# Substitutions in a minibinder against a Jannaschia phage protein

The target was a putative phiE125 gp8 family phage protein from Jannaschia.

Target sequence: MVLRVLETEALADAALPVAQLATHMRLAEGYALVPGQEDRLRLRLRAAIATIERRLGLILIAREVVLTGPGGAARIAVPVGPNAVLVSVEQELGGVTSAITGGVLRLEDTLGPVLELPKAPPETAQLRVILQAGFANWDAVPAELAQAVLAWGEALDLGEDAPKAAERLIAPWRAARIGARV

Starting binder sequence: SVEEDRVEAALAQLDQIVEKVRKTGDPEAIERAERRAREARALRETAGSLRAFLRALIKAIQEIGSEFFEYLQ

Here is the predicted structure of the unmutated complex.
């Protein structure tokens, strides 16, 4: 029984580490006064964050995530982290959408979080699960991942390929996530 | 209600993450996690709605999880 990510909420402008990227790139104080520059940096950060999140299966900055999958089980693995928090569970059955109450995320030691429902939804139901997931804010992102985002954002701004340094920083995190999926 | 159900689920999750921090045996980490949890629960009295309280609980869970991420792996 597998849930998959259908949609991830767009990051708010205020959540993006624009000043940190500007510092990483050694832009002068007052960089924000250059027309279009903040918007360009935001675009690079959105791309860098999305790329790293996709490669790691993690949400770096806390926001809403929509998952979908079939019914049939009362215990369902959640493929999204860190810090996933249940917001809602709905099922669609026979064209009718209804809320499922009583669901709780269980923090299992070996497989990541598990969504536990009071009873198994019908196998023919389509589930829609909404979570909040991610590190609380940019300052809470582990240093290696934060540095990888900034390095990747800089490379994107220069029109360069993914930097080897950024790939090295995320590699241990990717290995841990792949192992957990098994 | 659906909102009450979501708050109950978040409270259970808050208890779980604090319990995982307790299992580390680190008294400073435990104290900080327990304090954050108490502060979040206390917001029930001042929150303007169950939805606002739910947002506060979610924030607390994610702050504890982020602060103690390496301990909780």

All structures and outcomes here are computed predictions, untested by experiment.

## Round 1: I17V

With I17V, in the binder's first helix, predicted affinity fell. Both isoleucine and the smaller valine only grazed target L107, so the contacts did not explain the drop. The starting design remained the current lead.

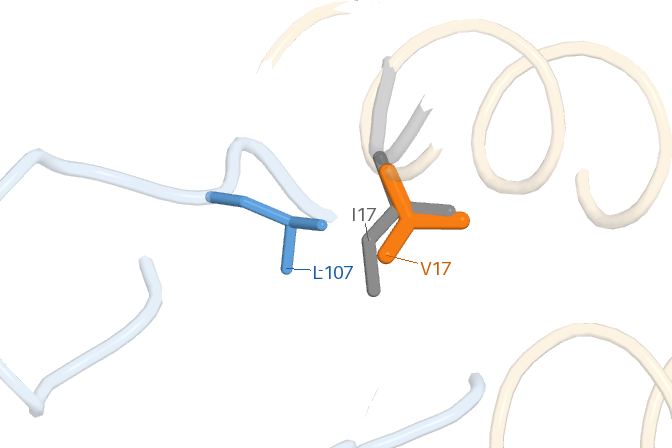
I17V beside target L107, with the old side chain in gray, the new one in orange and the target in blue. The close-ups each come from a single predicted structure, whose polar contacts are dashed; only those that persist from model to model count as bonds in the text.

## Round 2: I61W

I61W, in the binder's third helix, ranked far worse and was dropped. Isoleucine had rested against V85 on a target strand, whereas the tryptophan variant could not be placed reliably on the target. The large ring probably did not fit this hydrophobic contact.

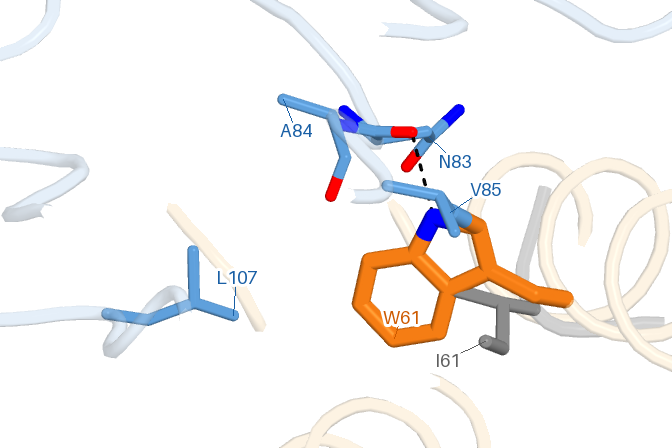
I61W with target N83, A84, V85 and L107.

## Round 3: K20Y

The first-helix substitution K20Y was expected to reduce affinity sharply. Lysine had laid its carbon chain against target L107 and formed a salt bridge with target D109. Uncharged tyrosine lost the bridge and hardly reached L107, while binder Q13 lost contact with target L105. Lysine stayed.

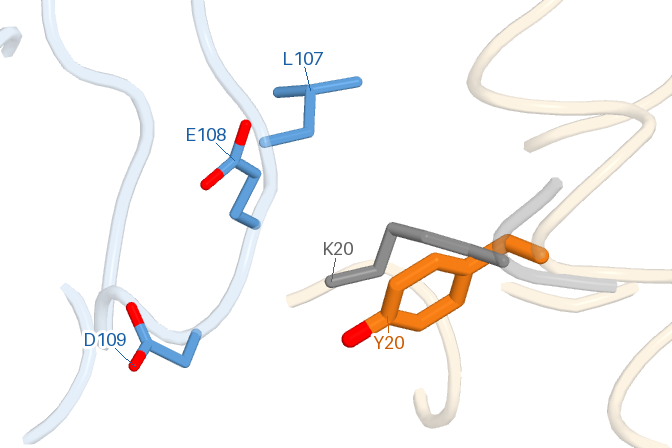
K20Y with target L107, E108 and D109.

## Round 4: R51K

Predicted affinity rose with R51K, in the third helix, and this variant became the current lead. Neither positively charged side chain made a stable contact with the target. Binder R6 gained packing against target S88, so the benefit may have been indirect.

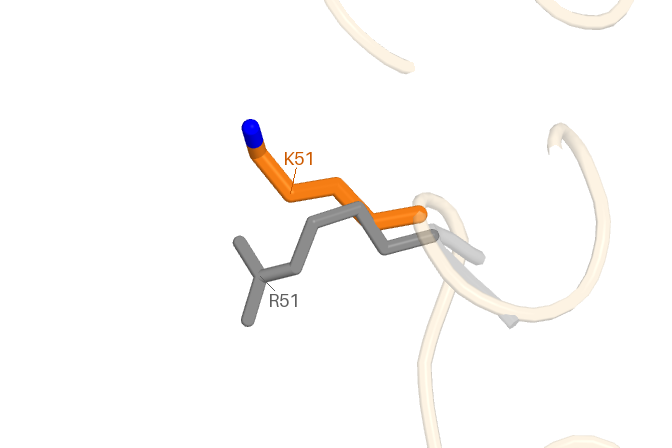
R51K, with no target residue near enough to show.

## Round 5: Q62N

Q62N, in the third helix, ranked far below the new lead and was discarded. Glutamine had packed against target loop residue N83 and hydrogen-bonded to its backbone. Asparagine, one carbon shorter, merely brushed the surrounding residues, suggesting that its amide could not reach. Binder R6 and F69 also lost their respective contacts with target S88 and I178.

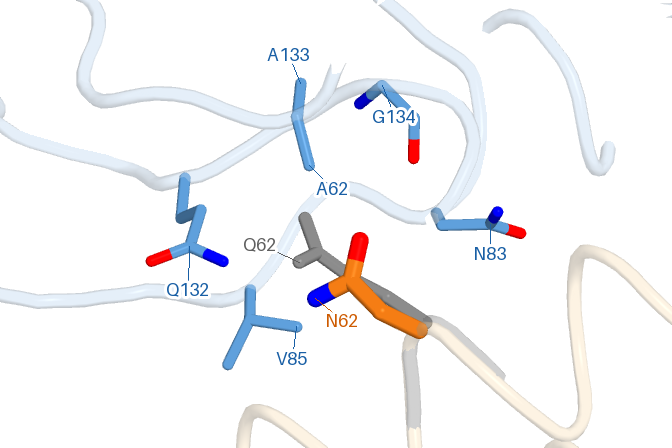
Q62N with target A62, N83, V85, Q132, A133 and G134.

## Round 6: Q13E

After Q13E, in the first helix, predicted affinity fell steeply. Glutamine had hydrogen-bonded to the backbone of target A84 and nestled against V85 and L105, but the variant had no dependable binding pose. Glutamate has a similar shape, yet it is charged and cannot donate a hydrogen bond, which probably suited this site poorly. Glutamine was retained.

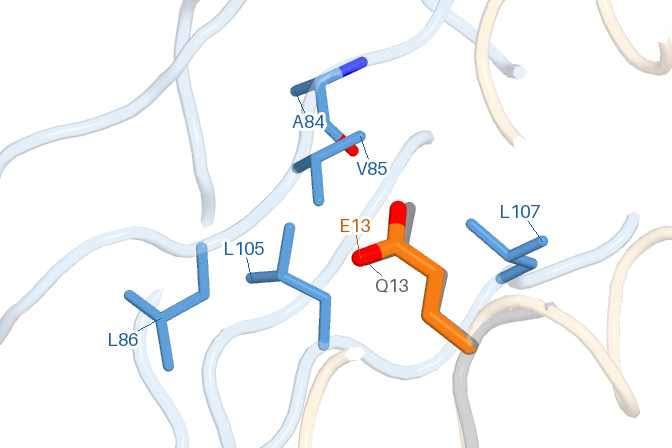
Q13E laid onto the earlier design's pose, with target A84, V85, L86, L105 and L107.

## Round 7: I58L

I58L, in the third helix, was expected to reduce affinity greatly and was not kept. Isoleucine had contacted target strand residues V85 and Q132, while leucine held only V85. Binder R6, Q62 and F69 each lost some packing too. Since leucine and isoleucine are the same size, the position of the branch seemed to matter.

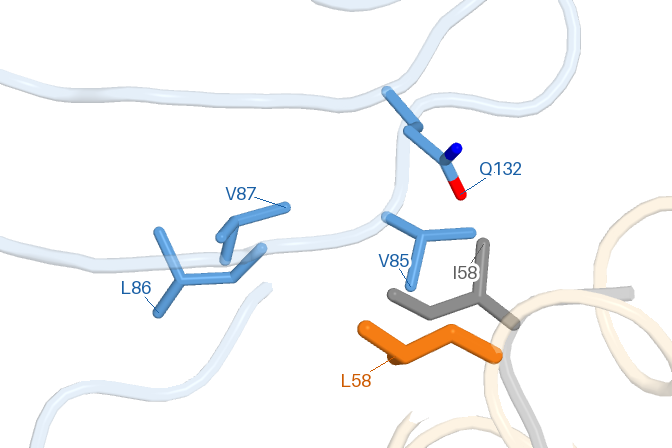
I58L with target V85, L86, V87 and Q132.

## Round 8: Q62T

Q62T ranked worse, leaving the current lead in place. Threonine exchanged the contacts with target N83 for a hydrogen bond to Q132 and packing against A136. In the first helix, R6 lost its hydrogen bond to target V87 and its contact with S88, and binder Q16 lost target R106. The new contacts apparently did not compensate.

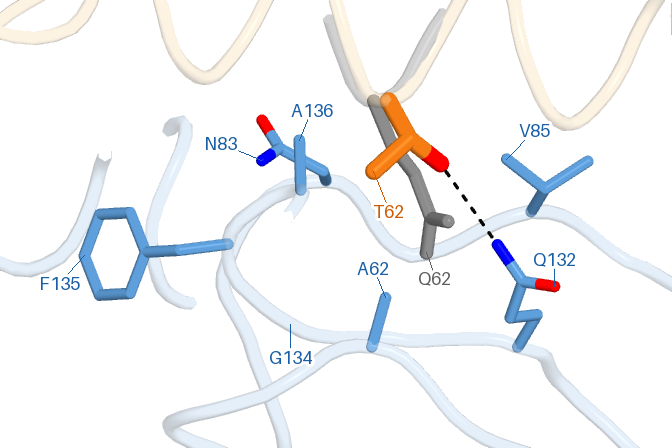
Q62T among target residues including N83, V85, Q132 and A136.

## Round 9: K20I

K20I brought a large fall in predicted affinity and was set aside. Isoleucine preserved packing against target L107 but could not pair with D109, and binder R6, Q16 and Q62 each lost a contact. Together with K20Y, this suggested that lysine's charge or flexible reach mattered beyond hydrophobic contact alone.

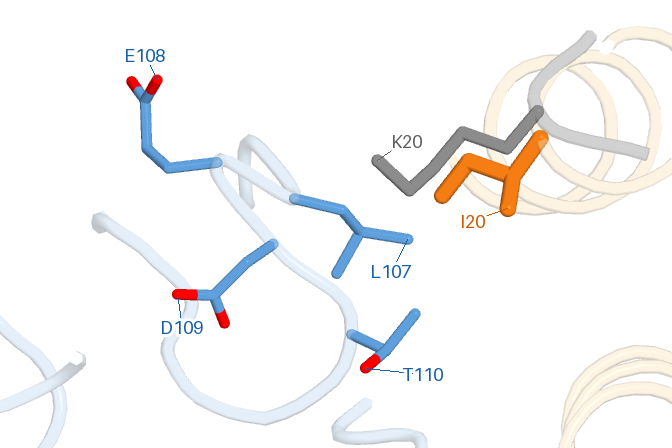
K20I with target L107, E108, D109 and T110.

## Round 10: L54H

The third-helix substitution L54H was expected to enhance affinity, and it joined R51K in the current lead. Leucine had made no lasting target contact, whereas histidine lay against V87 on a target strand. Binder I58 now reached V87 too, and binder Q62 gained packing against target Q132 while losing it against N83. Binder R6 gave up its contacts with V87. Closer seating of the third helix may have outweighed those losses.

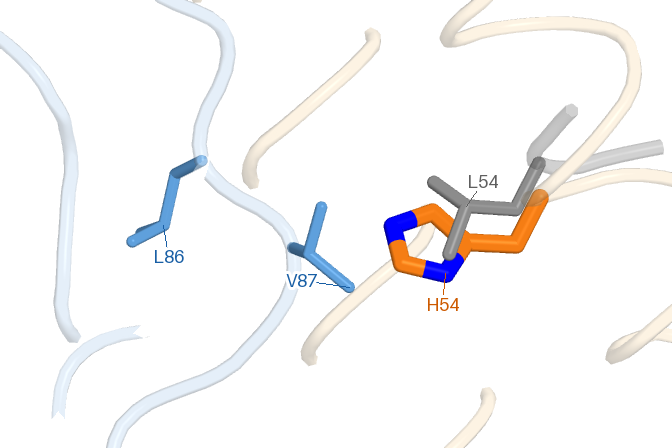
L54H with target L86 and V87.

## Round 11: Q62N

Q62N, this time alongside H54, ranked far worse and was rejected. Glutamine had bonded to the backbone of target N83 and contacted V85 and Q132. The variant was modelled in a different pose, with asparagine against target L27 and hydrogen-bonded to R40. Glutamine's length therefore seemed to help hold the original placement.

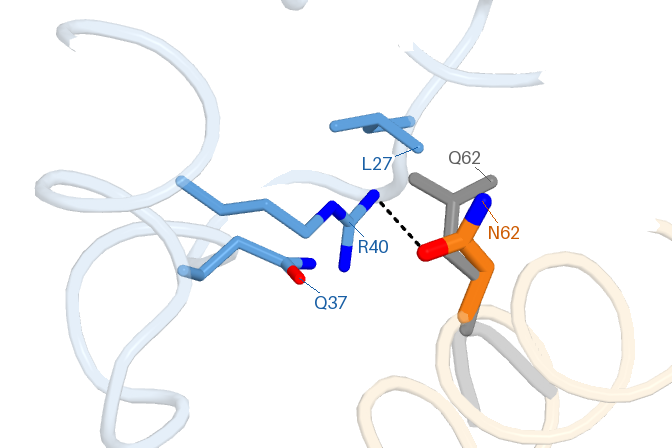
Q62N with the old binder laid onto the new pose, beside target L27, Q37 and R40.

## Round 12: F69L

Predicted affinity fell sharply with F69L, late in the third helix. Phenylalanine had spanned target P82, F135, W173, I178 and G179, but leucine reached only P82 and F135. Contacts elsewhere were both gained and lost, with binder Q73 now meeting target W173. This broad, largely hydrophobic patch appeared to favor the aromatic ring, which was kept.

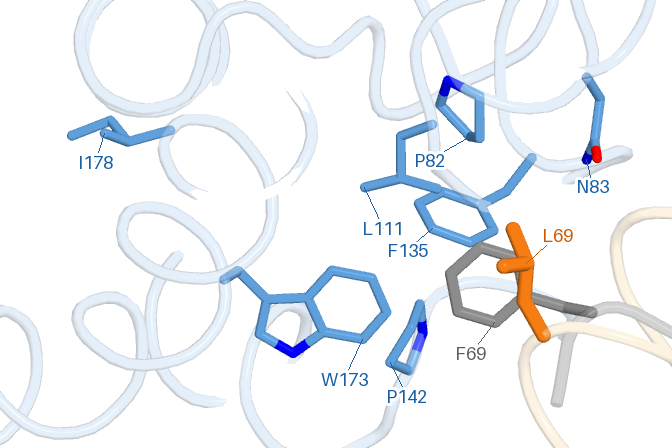
F69L among target residues including P82, F135, W173 and I178.

## Round 13: S66W

S66W, in the third helix, left predicted affinity essentially unchanged and was not adopted. Serine had hydrogen-bonded to target N83 and the backbone of A136. Tryptophan instead covered target P82, N83, G134 and F135 and bonded to the G134 backbone. New polar contacts formed elsewhere, but binder F69 lost target P82, F135 and W173. The two rings may have competed for one surface, cancelling the gains.

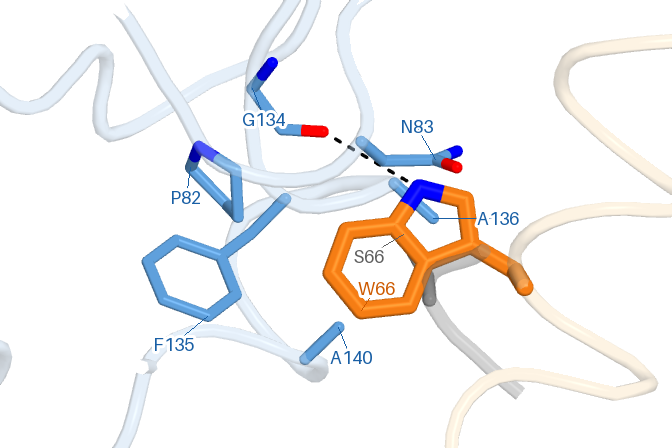
S66W with target P82, N83, G134, F135, A136 and A140.

## Round 14: I61H

I61H ranked far worse, so the current lead stood. As with tryptophan, replacing the isoleucine that met target V85 left no trustworthy pose. Both results suggested that this site preferred a compact aliphatic side chain to a flat ring bearing nitrogen.

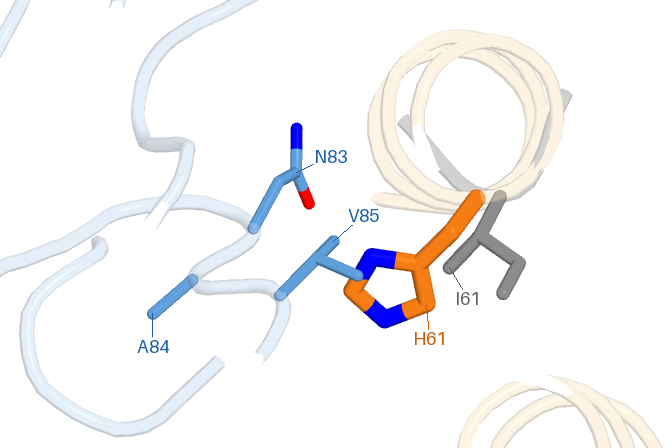
I61H laid onto the earlier design's pose, with target N83, A84 and V85.

## Round 15: S66D

S66D was expected to reduce affinity and was not carried forward. Aspartate kept the hydrogen bonds to target N83 and A136 and added packing against F135, A136 and A140, while binder F69 lost target P82. Partly burying a charge may have cost more than the added contacts returned.

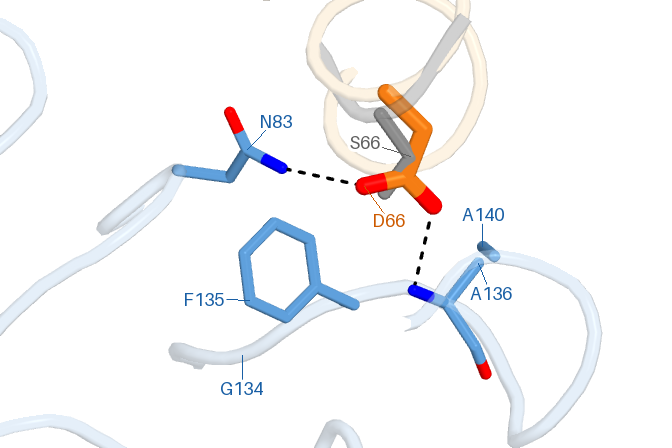
S66D with target N83, G134, F135, A136 and A140.

## The final design

The best design carried R51K and L54H and ranked far better than the start, with a confidently predicted interface.

Final binder sequence: SVEEDRVEAALAQLDQIVEKVRKTGDPEAIERAERRAREARALRETAGSLKAFHRALIKAIQEIGSEFFEYLQ

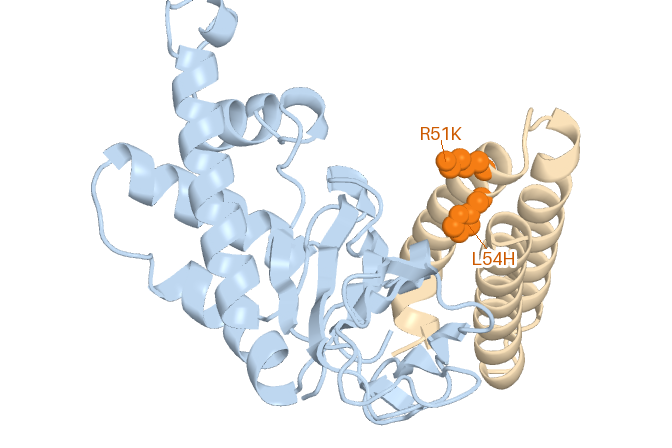
The final complex, with the target in pale blue, the binder in pale orange and the R51K and L54H side chains as orange spheres.

## What this target wants from a binder

The predictions favored an interface carried by the binder's first and third helices. Over target strand residues V85 and V87, they preferred histidine at binder position 54 and isoleucines at 58 and 61. Beside the target loops, they favored a long amide at 62 and a small, neutral hydrogen-bonding residue at 66, leaving phenylalanine at 69 to cover the patch around target F135 and W173.

In the first helix, D5, Q13 and Q16 made modelled hydrogen bonds to the target backbone, though of these only Q13 was varied. Lysine was preferred at 20, although its salt bridge was absent from the final model, and at 51, for no evident contact reason.

The predictions argued against acidic residues at 13 and 66, rings at 61, shorter side chains at 62 and hydrophobic replacements at 20. Even the conservative substitutions I17V, I58L and F69L were disfavored, suggesting that exact shape mattered as well as chemical class.